Target, a DUF7878 domain-containing protein from Pseudovibrio (possibly one domain of it): MTTLRFEFERETSNDRNADLSALITAEGHLTIFFENKIVFNEANVLLGEFAIYAEAWLRKADKDGLLPFRYSSMDYEEEVILQTIPKDGMLALRSPWFNAEHNRDVQILPEEFFVALKKFVNAYLAEVPELKRLCPVLSSDL

Starting antibody Fv: VH: QVQLLESGAVLARPGTSVKISCKASGFSLASGDIHWVKQRPGQGLEWIGGNGGDNSKPMYDPKFQGRVTITADTSTSTVFMELSSLRSEDTAVYYCARSSPWFLHYWGQGTLVTVSS VL: DIQMTQSPSSLSASVGDRVTITCKASQDVGIFLSWYQQKPEKAPKSLIYYAALLRDGVPSRFSGSGSGTDYTLTISSLQPEDFATYYCLQTEDDPYTFGGGTKVEIK

Computed backbone of the complex, before any changes:
């Protein structure tokens, strides 16, 4: 039943003494599966920054209704590396880093995107609880 | 390379409207939002509002609500700010800025609007 | 609205001095705080985002820190080109709000 799935692998690091900057810029590998096929598979993703963006987006979407998702970072050459585009009651998930086979065909229900992203954030914060403690916005139940 | 080029200085009378533009190059308007920031002579920065390139998410400071409209035209890569019912306190430099994703990383050069009777 | 109280409003310093500028938010803004430098008759320039991350090309003498409601911009050894006005901005919630600015002047 899981159409979309985010998986990650953190680079080995010592998070016990990490400051906020180190937690935000923490790198790792991000893999996105669509219908059990890999559509995104990239090392050197700023997983901390991505998790922060995703959680902030999820809170605002829960409060204000569905919003454009447009993850970008000053660290990347590309202007946006993952975004959603509304189409016929669905979301087209787009990335310049998608493999060519699947770049145009990743369409999901908005609810599926929300659930997959929430699972990712929860899993990431379980591995990096220091980010949650040092970034109070991630601790809020708003 | 990301660049924002604003339209030229405007002299306007109280009670009229002004529409100024911000032309984007080096990025797609669909990938980020454009915001407008006001700065009165000798004073600080004040956020006015913003919108996405698809016009789907207009946001305005309540102080400007009802007088300001921010729109985008993706075919020309241009964002507009229209401010109506002009007052003397609207005399200011108006900057456009691109957020990516939450922070104003790129700024236009500013447009001076002078409102005088 | 979230109010941002920036202090001091101005300061005088010499080249080589350590400079500290603070912003206090009326409520928790988390990491949605950024710092900008503005020179006279120029557009603002982004320095720091996510409270602590330096934008590419910004000298390492600039640093940002803080969380919750209390944030600091530090210039570890002031240089001639650093004389400017500095602003913080919160983007946690609408409307976005700037601090009042801190003018850094040569002594």
């Amino acid at each position: 039943m899981t159409t979309l799935r985010f998986e990650f692998e953190r680079e080995t690091s010592n998070d016990r003494n990490a400051d906020l900057s180190a937690l935000i810029t923490a790198e790792g590998h991000l893999t996105i599966f669509f219908e059990n096929k890999i559509v995104f598979n990239e090392a050197n993703v700023l997983l901390g920054e991505f998790a922060i963006y995703a959680e902030a987006w999820l809170r605002k979407a829960d409060k204000d209704g569905l919003l454009p998702f447009r993850y970008s970072s000053m660290d990347y050459e590309e202007e946006v590396i993952l975004q959603t585009i509304p189409k016929d009651g669905m979301l087209a998930l787009r990335s310049p880093w998608f493999n060519a086979e699947h770049n145009r065909d990743v369409q999901i229900l908005p609810e599926e995107f929300f659930v997959a992203l929430k699972k990712f954030v929860n899993a990431y914060l379980a591995e990096v609880p220091e980010l949650k403690r040092l970034c109070p916005v991630l601790s809020s139940d708003l | 390379q990301v660049q924002l080029l604003e339209s030229g200085a405007v002299l306007a009378r109280p009670g009229t409207s002004v529409k100024i533009s911000c032309k984007a190059s080096g990025f797609s308007l669909a990938s980020g939002d454009i915001h407008w920031v006001k700065q009165r002579p000798g004073q600080g920065l004040e956020w006015i509002g913003g919108n996405g390139g698809d016009n789907s998410k207009p946001m305005y400071d309540p102080k400007f609500q009802g007088r300001v409209t921010i729109t985008a035209d993706t075919s020309t890569s241009t964002v507009f700010m229209e401010l109506s019912s002009l007052r003397s306190e609207d005399t200011a430099v108006y900057y456009c800025a691109r957020s990516s994703p939450w922070f104003l990383h790129y700024w236009g050069q500013g447009t001076l609007v002078t409102v005088s009777s | 609205d979230i109010q941002m109280t920036q202090s001091p409003s101005s300061l005088s310093a010499s080249v080589g001095d350590r400079v500290t500028i603070t912003c206090k938010a009326s409520q928790d803004v988390g990491i949605f705080l950024s710092w900008y430098q503005q020179k006279p008759e120029k557009a603002p320039k982004s320095l720091i985002y996510y409270a602590a991350l330096l934008r590419d090309g910004v000298p390492s003498r600039f640093s940002g820190s803080g969380s919750g409601t209390d944030y600091t911009l530090t210039i570890s050894s002031l240089q001639p080109e650093d004389f400017a006005t500095y602003y913080c901005l919160q983007t946690e919630d609408d409307p976005y709000t700037f601090g009042g600015g801190t003018k850094v002047e040569i002594k």

The site spans helices bearing Leu20 to Thr25 and Glu49 to Lys63, a loop region from Arg70 to Val80, and the area around Pro136. Target residues have no prefix, while H: and L: mark the antibody's heavy and light chains, each numbered sequentially. All structures and binding effects here are a model's predictions, and none has been measured. Each step is compared with the template, the best design so far, which changes only when a variant improves on it.

Step 1 makes the substitutions H:Ala30Thr and H:Trp102Phe, and the pair is expected to hurt. In the template, H:Ala30 in CDR-H1 hydrogen-bonds to Arg70 through its backbone, and H:Trp102 in CDR-H3 lies against Tyr53, Ala56 and Lys60. One position gains a branched side chain and the other a smaller ring, but the variant cannot be placed reliably, and neither change can be singled out.

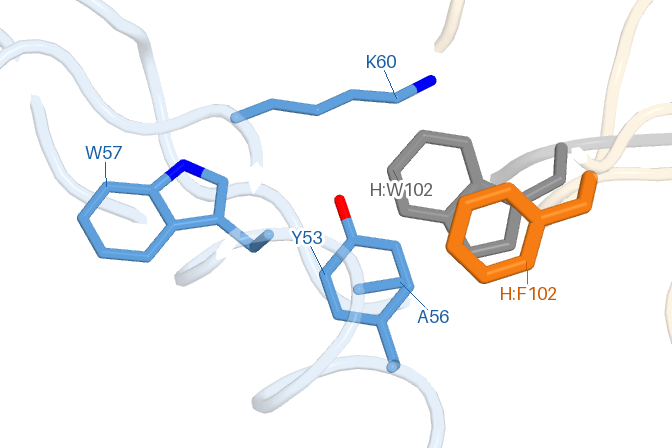
H:Trp102Phe beside Tyr53, Ala56, Trp57 and Lys60, with the old side chain gray, the new one orange and target residues blue. Throughout, dashed lines are the polar contacts of just the one model drawn; a bond that most other predictions lack is treated as absent in the text.

Step 2, L:Gly30Ala with L:Tyr49His, is expected to make little difference. The added methyl in CDR-L1 rests on Val137, which glycine only grazes, while framework position L:49 loses its contact with Met74. Elsewhere the heavy chain gains contacts with Glu77 and loses the H:Ala30 bond to Arg70, so gains and losses may cancel.

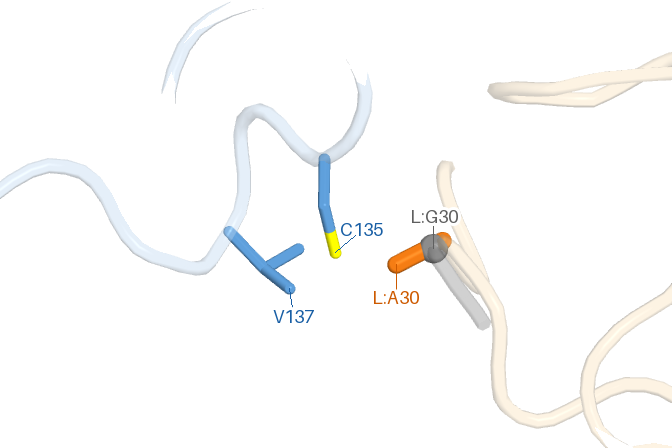
L:Gly30Ala near Cys135 and Val137.

Step 3 combines H:Ser28His, L:Phe32Asp, L:Leu53His and L:Asp56Gly, and is expected to hurt badly. Beforehand, the H:Ser28 backbone bonds to Glu79, L:Phe32 covers Ala56 and Val137, L:Leu53 in CDR-L2 sits against Ser21, Ile24 and Thr25, and L:Asp56 has no lasting contact. No dependable binding arrangement emerges. Putting charged or polar groups on two largely nonpolar patches is a plausible cause.

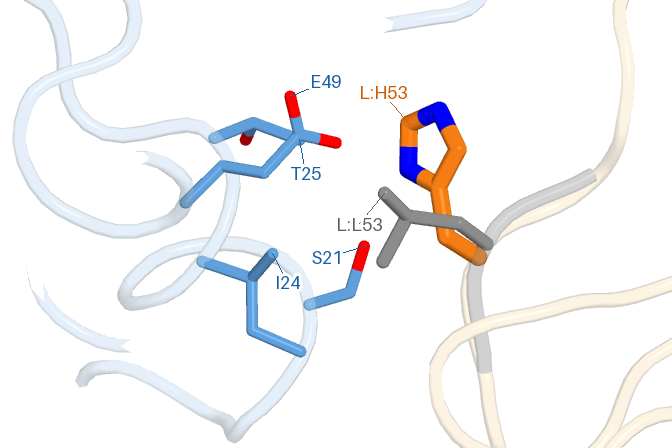
L:Leu53His laid onto the template's pose, with Ser21, Ile24, Thr25 and Glu49.

In step 4, L:Phe32Ala and L:Asp93Trp are expected to hurt severely. Alanine removes the ring that covers Ala56 and Val137, and tryptophan in CDR-L3 removes the charge that pairs with Lys63. Either loss could matter, and the modelled complex is too uncertain to show new contacts.

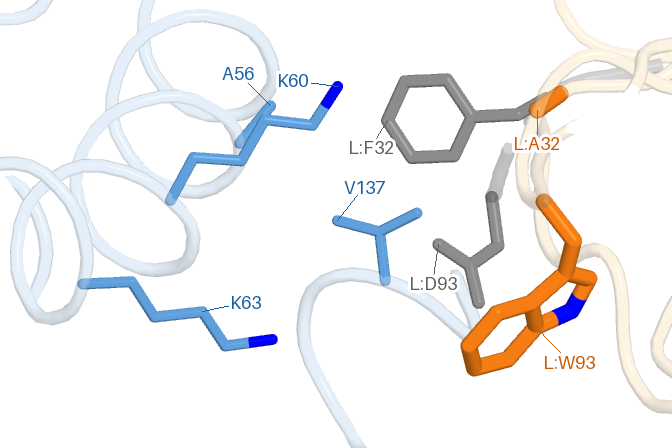
L:Phe32Ala and L:Asp93Trp with Ala56, Lys60, Lys63 and Val137.

Step 5 tries H:Arg98Lys and L:Leu53Ser, which are expected to hurt a great deal. H:Arg98 in CDR-H3 forms a salt bridge with Glu79, and lysine keeps the charge with a different reach and geometry. Serine offers Ile24 and its neighbors far less nonpolar surface than leucine does. With the variant's position unresolved, the two effects cannot be separated.

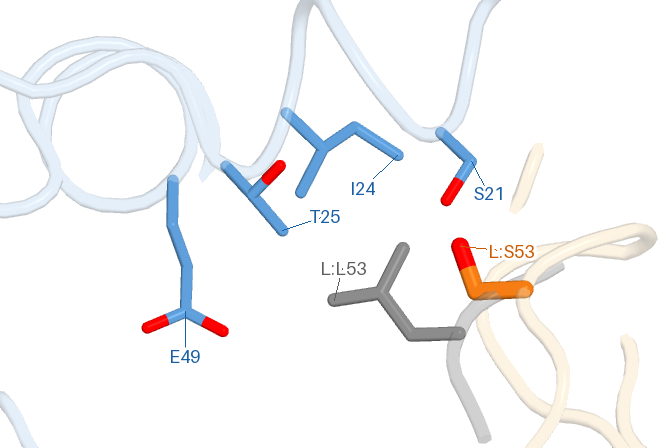
L:Leu53Ser facing Ser21, Ile24, Thr25 and Glu49.

Step 6 brings H:Tyr106Lys and L:Asp28Glu, with essentially no effect expected. The old residues touch Met74 and Pro136 respectively, and neither replacement keeps a steady contact. H:His105 and L:Arg55 also leave Met74, but L:Arg55 and H:Arg98 now engage Glu77. The lost contacts appear dispensable, or are offset by the new ones.

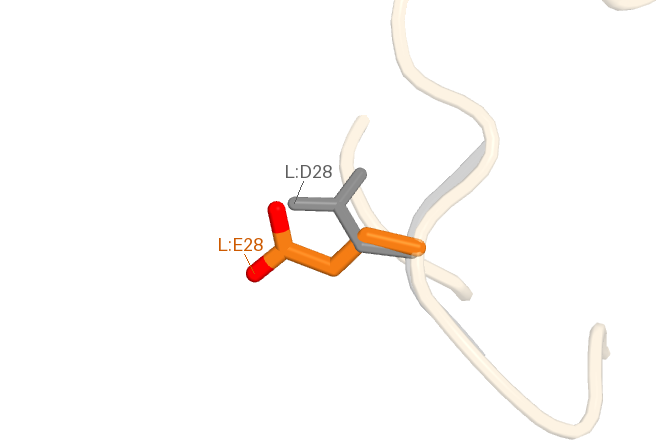
L:Asp28Glu with the old binder laid onto the new pose and no target residue near enough to draw.

For step 7, H:His105Ile and L:Tyr50Trp are expected to hurt. H:His105 in CDR-H3 touches Met74, and L:Tyr50 in CDR-L2 lies against Ile24 and Glu49. The larger indole might fit that space poorly, although the model gives no trustworthy placement to confirm this.

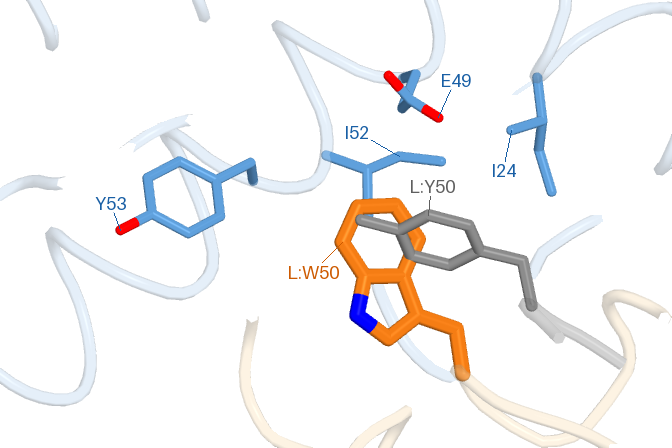
L:Tyr50Trp among Ile24, Glu49, Ile52 and Tyr53.

Step 8 introduces H:Ser31Ile, H:Gly32Ala, H:Arg98Gly and L:Tyr50Val, a set expected to hurt heavily. H:Ser31 hydrogen-bonds to Glu79 and touches Val80, while H:Gly32 only brushes Arg70. The new side chains can supply neither that hydrogen bond nor the H:Arg98 salt bridge, and the ring against Ile24 is gone too. These combined losses may be why the complex becomes uncertain.

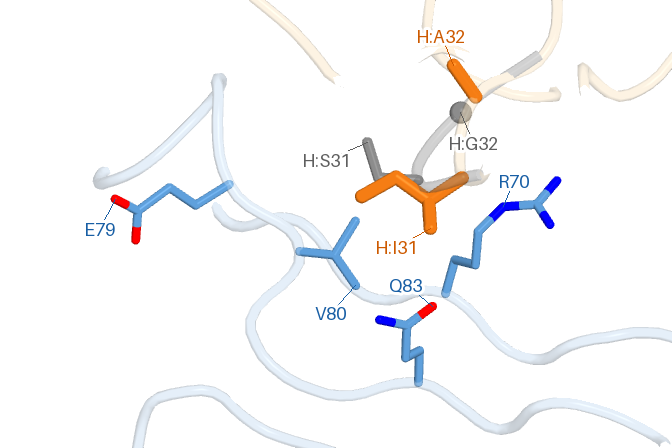
H:Ser31Ile and H:Gly32Ala near Arg70, Glu79, Val80 and Gln83.

Step 9 makes H:Gly32Tyr, H:His105Asp, L:Phe32Glu and L:Arg55Ala, and is expected to hurt sharply. Tyrosine adds bulk where glycine skims Arg70, H:His105 and L:Arg55 both give up side chains that touch Met74, and a carboxylate replaces the ring over Ala56. The model cannot settle the antibody on the target. Acids on nonpolar surface are a reasonable suspect, but no substitution is tested alone.

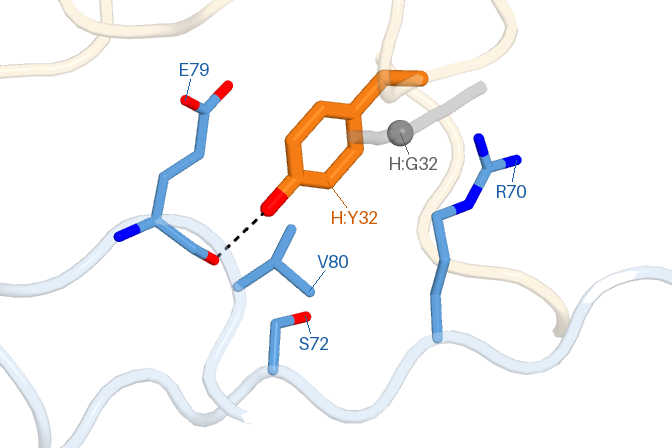
H:Gly32Tyr with Arg70, Ser72, Glu79 and Val80.

Step 10 pairs H:Ser31His with L:Leu53His and is expected to hurt. Imidazole rings replace the small hydrogen-bond donor at Glu79 and the aliphatic side chain at Ser21, Ile24 and Thr25. Either may be a poor match in shape or polarity, and the new contacts cannot be read with confidence.

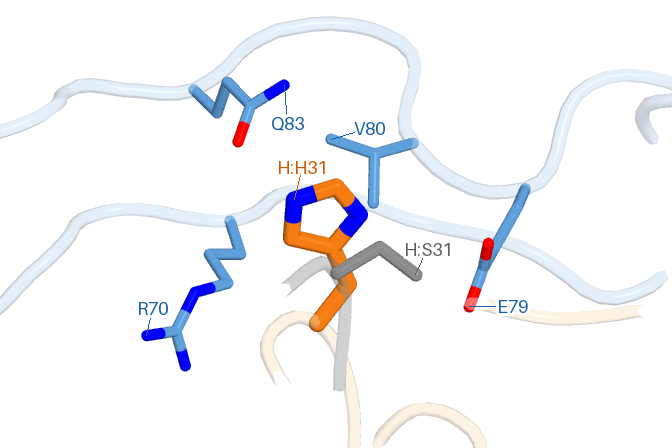
H:Ser31His beside Arg70, Glu79, Val80 and Gln83.

In step 11, H:Ser31Lys, L:Ile31Asp, L:Tyr50Ala and L:Leu53Arg are expected to hurt greatly. L:Ile31 in CDR-L1 normally nestles against Leu20, Ile52 and Cys135, so along with L:Tyr50 and L:Leu53, much of the light chain's nonpolar face is removed or charged. Lysine could in principle pair with Glu79, but Arg70 is also close. The variant finds no convincing placement.

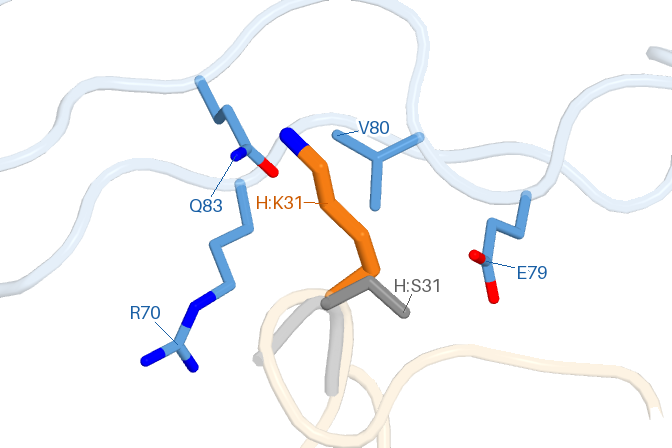
H:Ser31Lys laid onto the template's pose, with Arg70, Glu79, Val80 and Gln83.

Step 12, H:Ser100Arg plus L:Leu53Met, is expected to leave binding about where it is. In CDR-H3, a hydrogen bond to Ser72 is exchanged for one to the Ser73 backbone and a contact with Met74. L:Met53 keeps leucine's contacts with Ser21, Ile24 and Thr25 and also reaches Met74, suggesting that this patch accepts another nonpolar chain of similar size. The starting design remains the template.

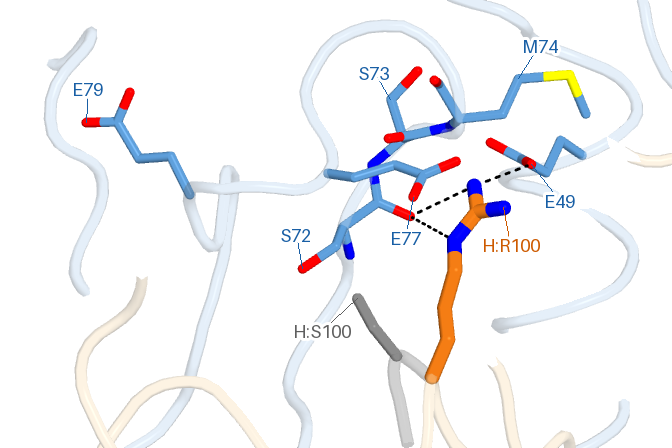
H:Ser100Arg with Glu49, Ser72, Ser73, Met74, Glu77 and Glu79.

Step 13 makes H:Ser28Asn and L:Gly30Phe, and the pair is expected to help. H:Asn28 keeps the backbone bond to Glu79. Where glycine only grazes Val137, L:Phe30 lays a ring against Arg59 and Pro136, covering more surface than the alanine of step 2. That is the likelier source of the gain, though it is not isolated. Both substitutions enter the template.

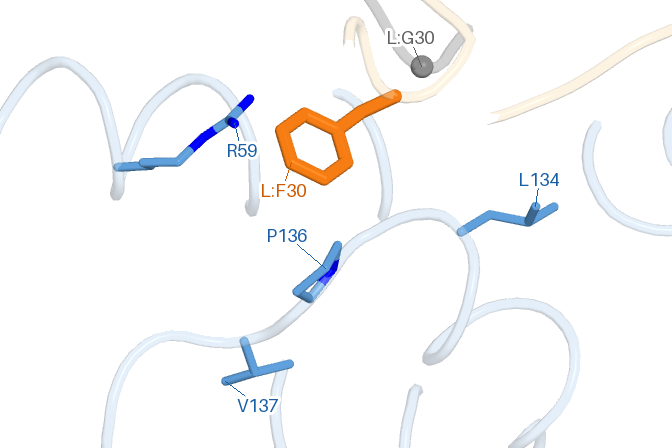
L:Gly30Phe with Arg59, Leu134, Pro136 and Val137.

Step 14 combines H:Pro101Ser, L:Phe32His, L:Thr91Leu and L:Glu92Gln, and is expected to hurt. H:Ser101 trades proline's contact with Tyr53 for hydrogen bonds to Ser72. L:His32 still touches Ala56 but no longer Ile52, which phenylalanine reaches in this template. In CDR-L3, L:Leu91 loses a faint contact with Lys60, and L:Gln92 loses both a salt bridge to Arg59 and a backbone bond to Lys60. The H:Asn28 bond to Glu79 also goes, and the new bonds seem not to repay these losses.

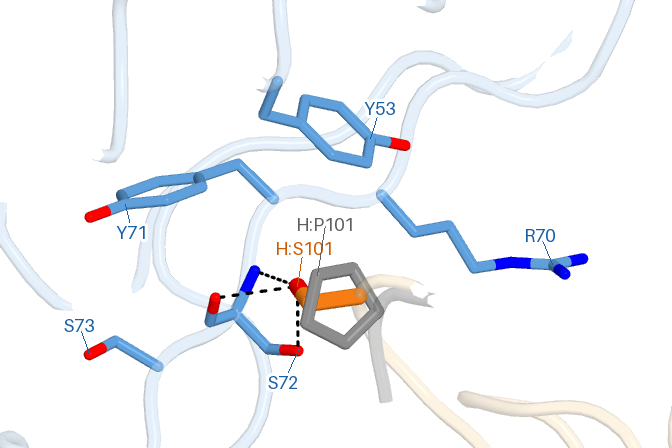
H:Pro101Ser near Tyr53, Arg70, Tyr71, Ser72 and Ser73.

In step 15, H:Ser31Asn, H:Asp54Leu, L:Phe30Tyr and L:Arg55Ile are expected to help. H:Asn31, still small and polar, preserves the bond to Glu79 and the contact with Val80. L:Tyr30 stays on Pro136 and touches Cys135 in place of Arg59. In CDR-H2, H:Leu54 gives up a salt bridge to Arg70 and only skims that residue and Pro68. L:Ile55 leaves Met74, and the H:Arg98 bridge to Glu79 disappears. H:Asn55 now meets Pro86 and H:Phe103 meets Met74, but the contacts do not clearly explain the gain. All four substitutions are carried forward.

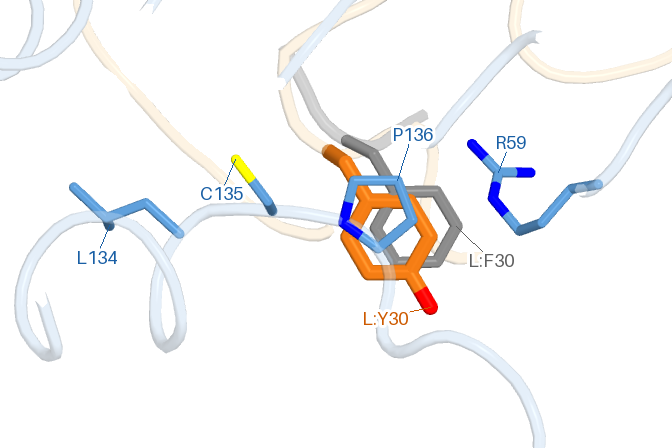
L:Phe30Tyr with Arg59, Leu134, Cys135 and Pro136.

Step 16 tries H:Asn28Gln and L:Tyr49His, which are expected to hurt. The antibody shifts on the target, and the backbone at H:28 bonds to Arg70 instead of Glu79. H:Ala30 loses its bond to Arg70, H:Asn31 loses Glu79 and Val80, and H:Arg98 comes near the like charge of Arg70. L:His49 again fails to hold Met74. Since that substitution is tolerated in step 2, glutamine may be the cause, although the template and accompanying change differ. The template stands.

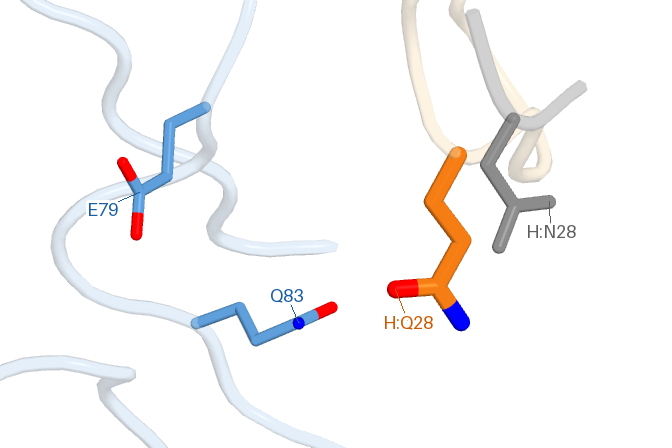
H:Asn28Gln near Glu79 and Gln83.

Step 17 makes H:Gly32Tyr and H:Trp102Phe, together expected to help. H:Tyr32 lies against Glu79 and hydrogen-bonds to its backbone, where glycine only brushes Arg70. H:Phe102 keeps Tyr53 and Ala56 but releases Lys60, which gains a salt bridge to L:Asp94 and loses its bond to the L:Glu92 backbone. These substitutions also appear in steps 9 and 1, so those setbacks probably reflect the accompanying changes or the earlier template. Both are kept.

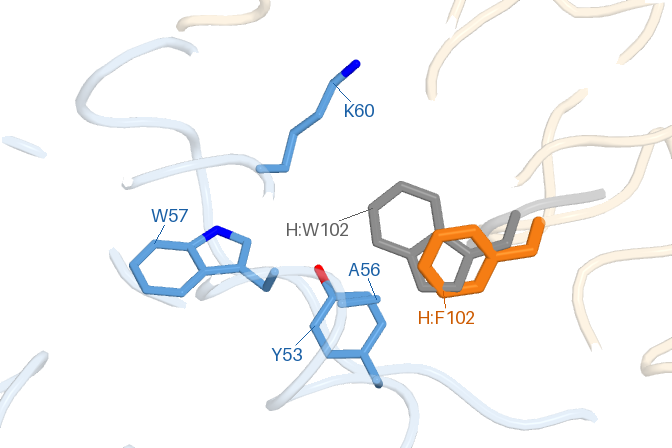
H:Trp102Phe with Tyr53, Ala56, Trp57 and Lys60.

The best design overall comes from step 17 and carries H:Ser28Asn, H:Ser31Asn, H:Gly32Tyr, H:Asp54Leu, H:Trp102Phe, L:Gly30Tyr and L:Arg55Ile. Its interface is modelled with confidence, and it is predicted to bind far better than the start.

Final sequence: VH: QVQLLESGAVLARPGTSVKISCKASGFNLANYDIHWVKQRPGQGLEWIGGNGGLNSKPMYDPKFQGRVTITADTSTSTVFMELSSLRSEDTAVYYCARSSPFFLHYWGQGTLVTVSS VL: DIQMTQSPSSLSASVGDRVTITCKASQDVYIFLSWYQQKPEKAPKSLIYYAALLIDGVPSRFSGSGSGTDYTLTISSLQPEDFATYYCLQTEDDPYTFGGGTKVEIK

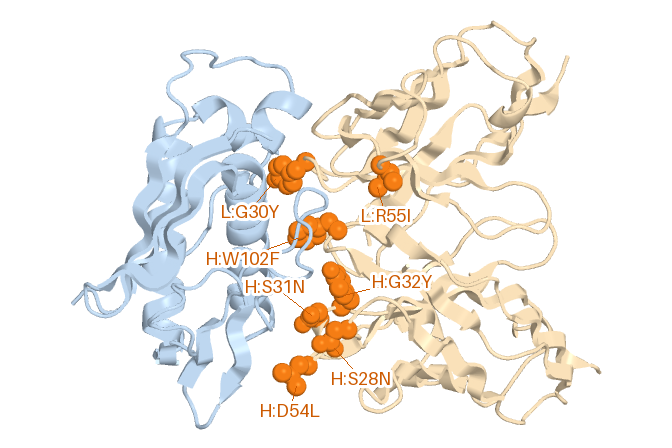
The whole final complex, with the target pale blue, the binder pale orange and side chains that differ from the start as orange spheres.

For this target, the predictions favor a polar grip on Arg70 and Glu79 alongside broad nonpolar contact with the helices. The grip comes from backbone bonds at H:28 and H:30, a small hydrogen-bond donor at H:31, tyrosine at H:32, and H:Asp33 and H:Ser56 engaging Arg70. On the helices, the favored residues are H:Pro101 and an aromatic H:102 at Tyr53, L:Ile31 at Leu20 and Ile52, L:Phe32 at Ile52 and Ala56, L:Tyr50 at Ile24 and Glu49, and leucine or methionine at L:53. An aromatic ring at L:30 extends the interface over Pro136, while acidic L:Glu92, L:Asp93 and L:Asp94 pair with Arg59, Lys63 and Lys60 respectively. Met74 is covered by H:Phe103, H:His105 and L:Tyr49, though its partners seem interchangeable.

The predictions disfavor polar or charged residues at L:31, L:32 and L:53, shrinking L:Phe32, replacing L:Tyr50, placing isoleucine, histidine or lysine at H:31, and removing the CDR-L3 acids. Replacing H:Arg98 also accompanies large setbacks, even though its salt bridge is absent from the best design. Every substitution here is tested in company, so these preferences remain inferences, and a change from a losing combination can still suit another setting.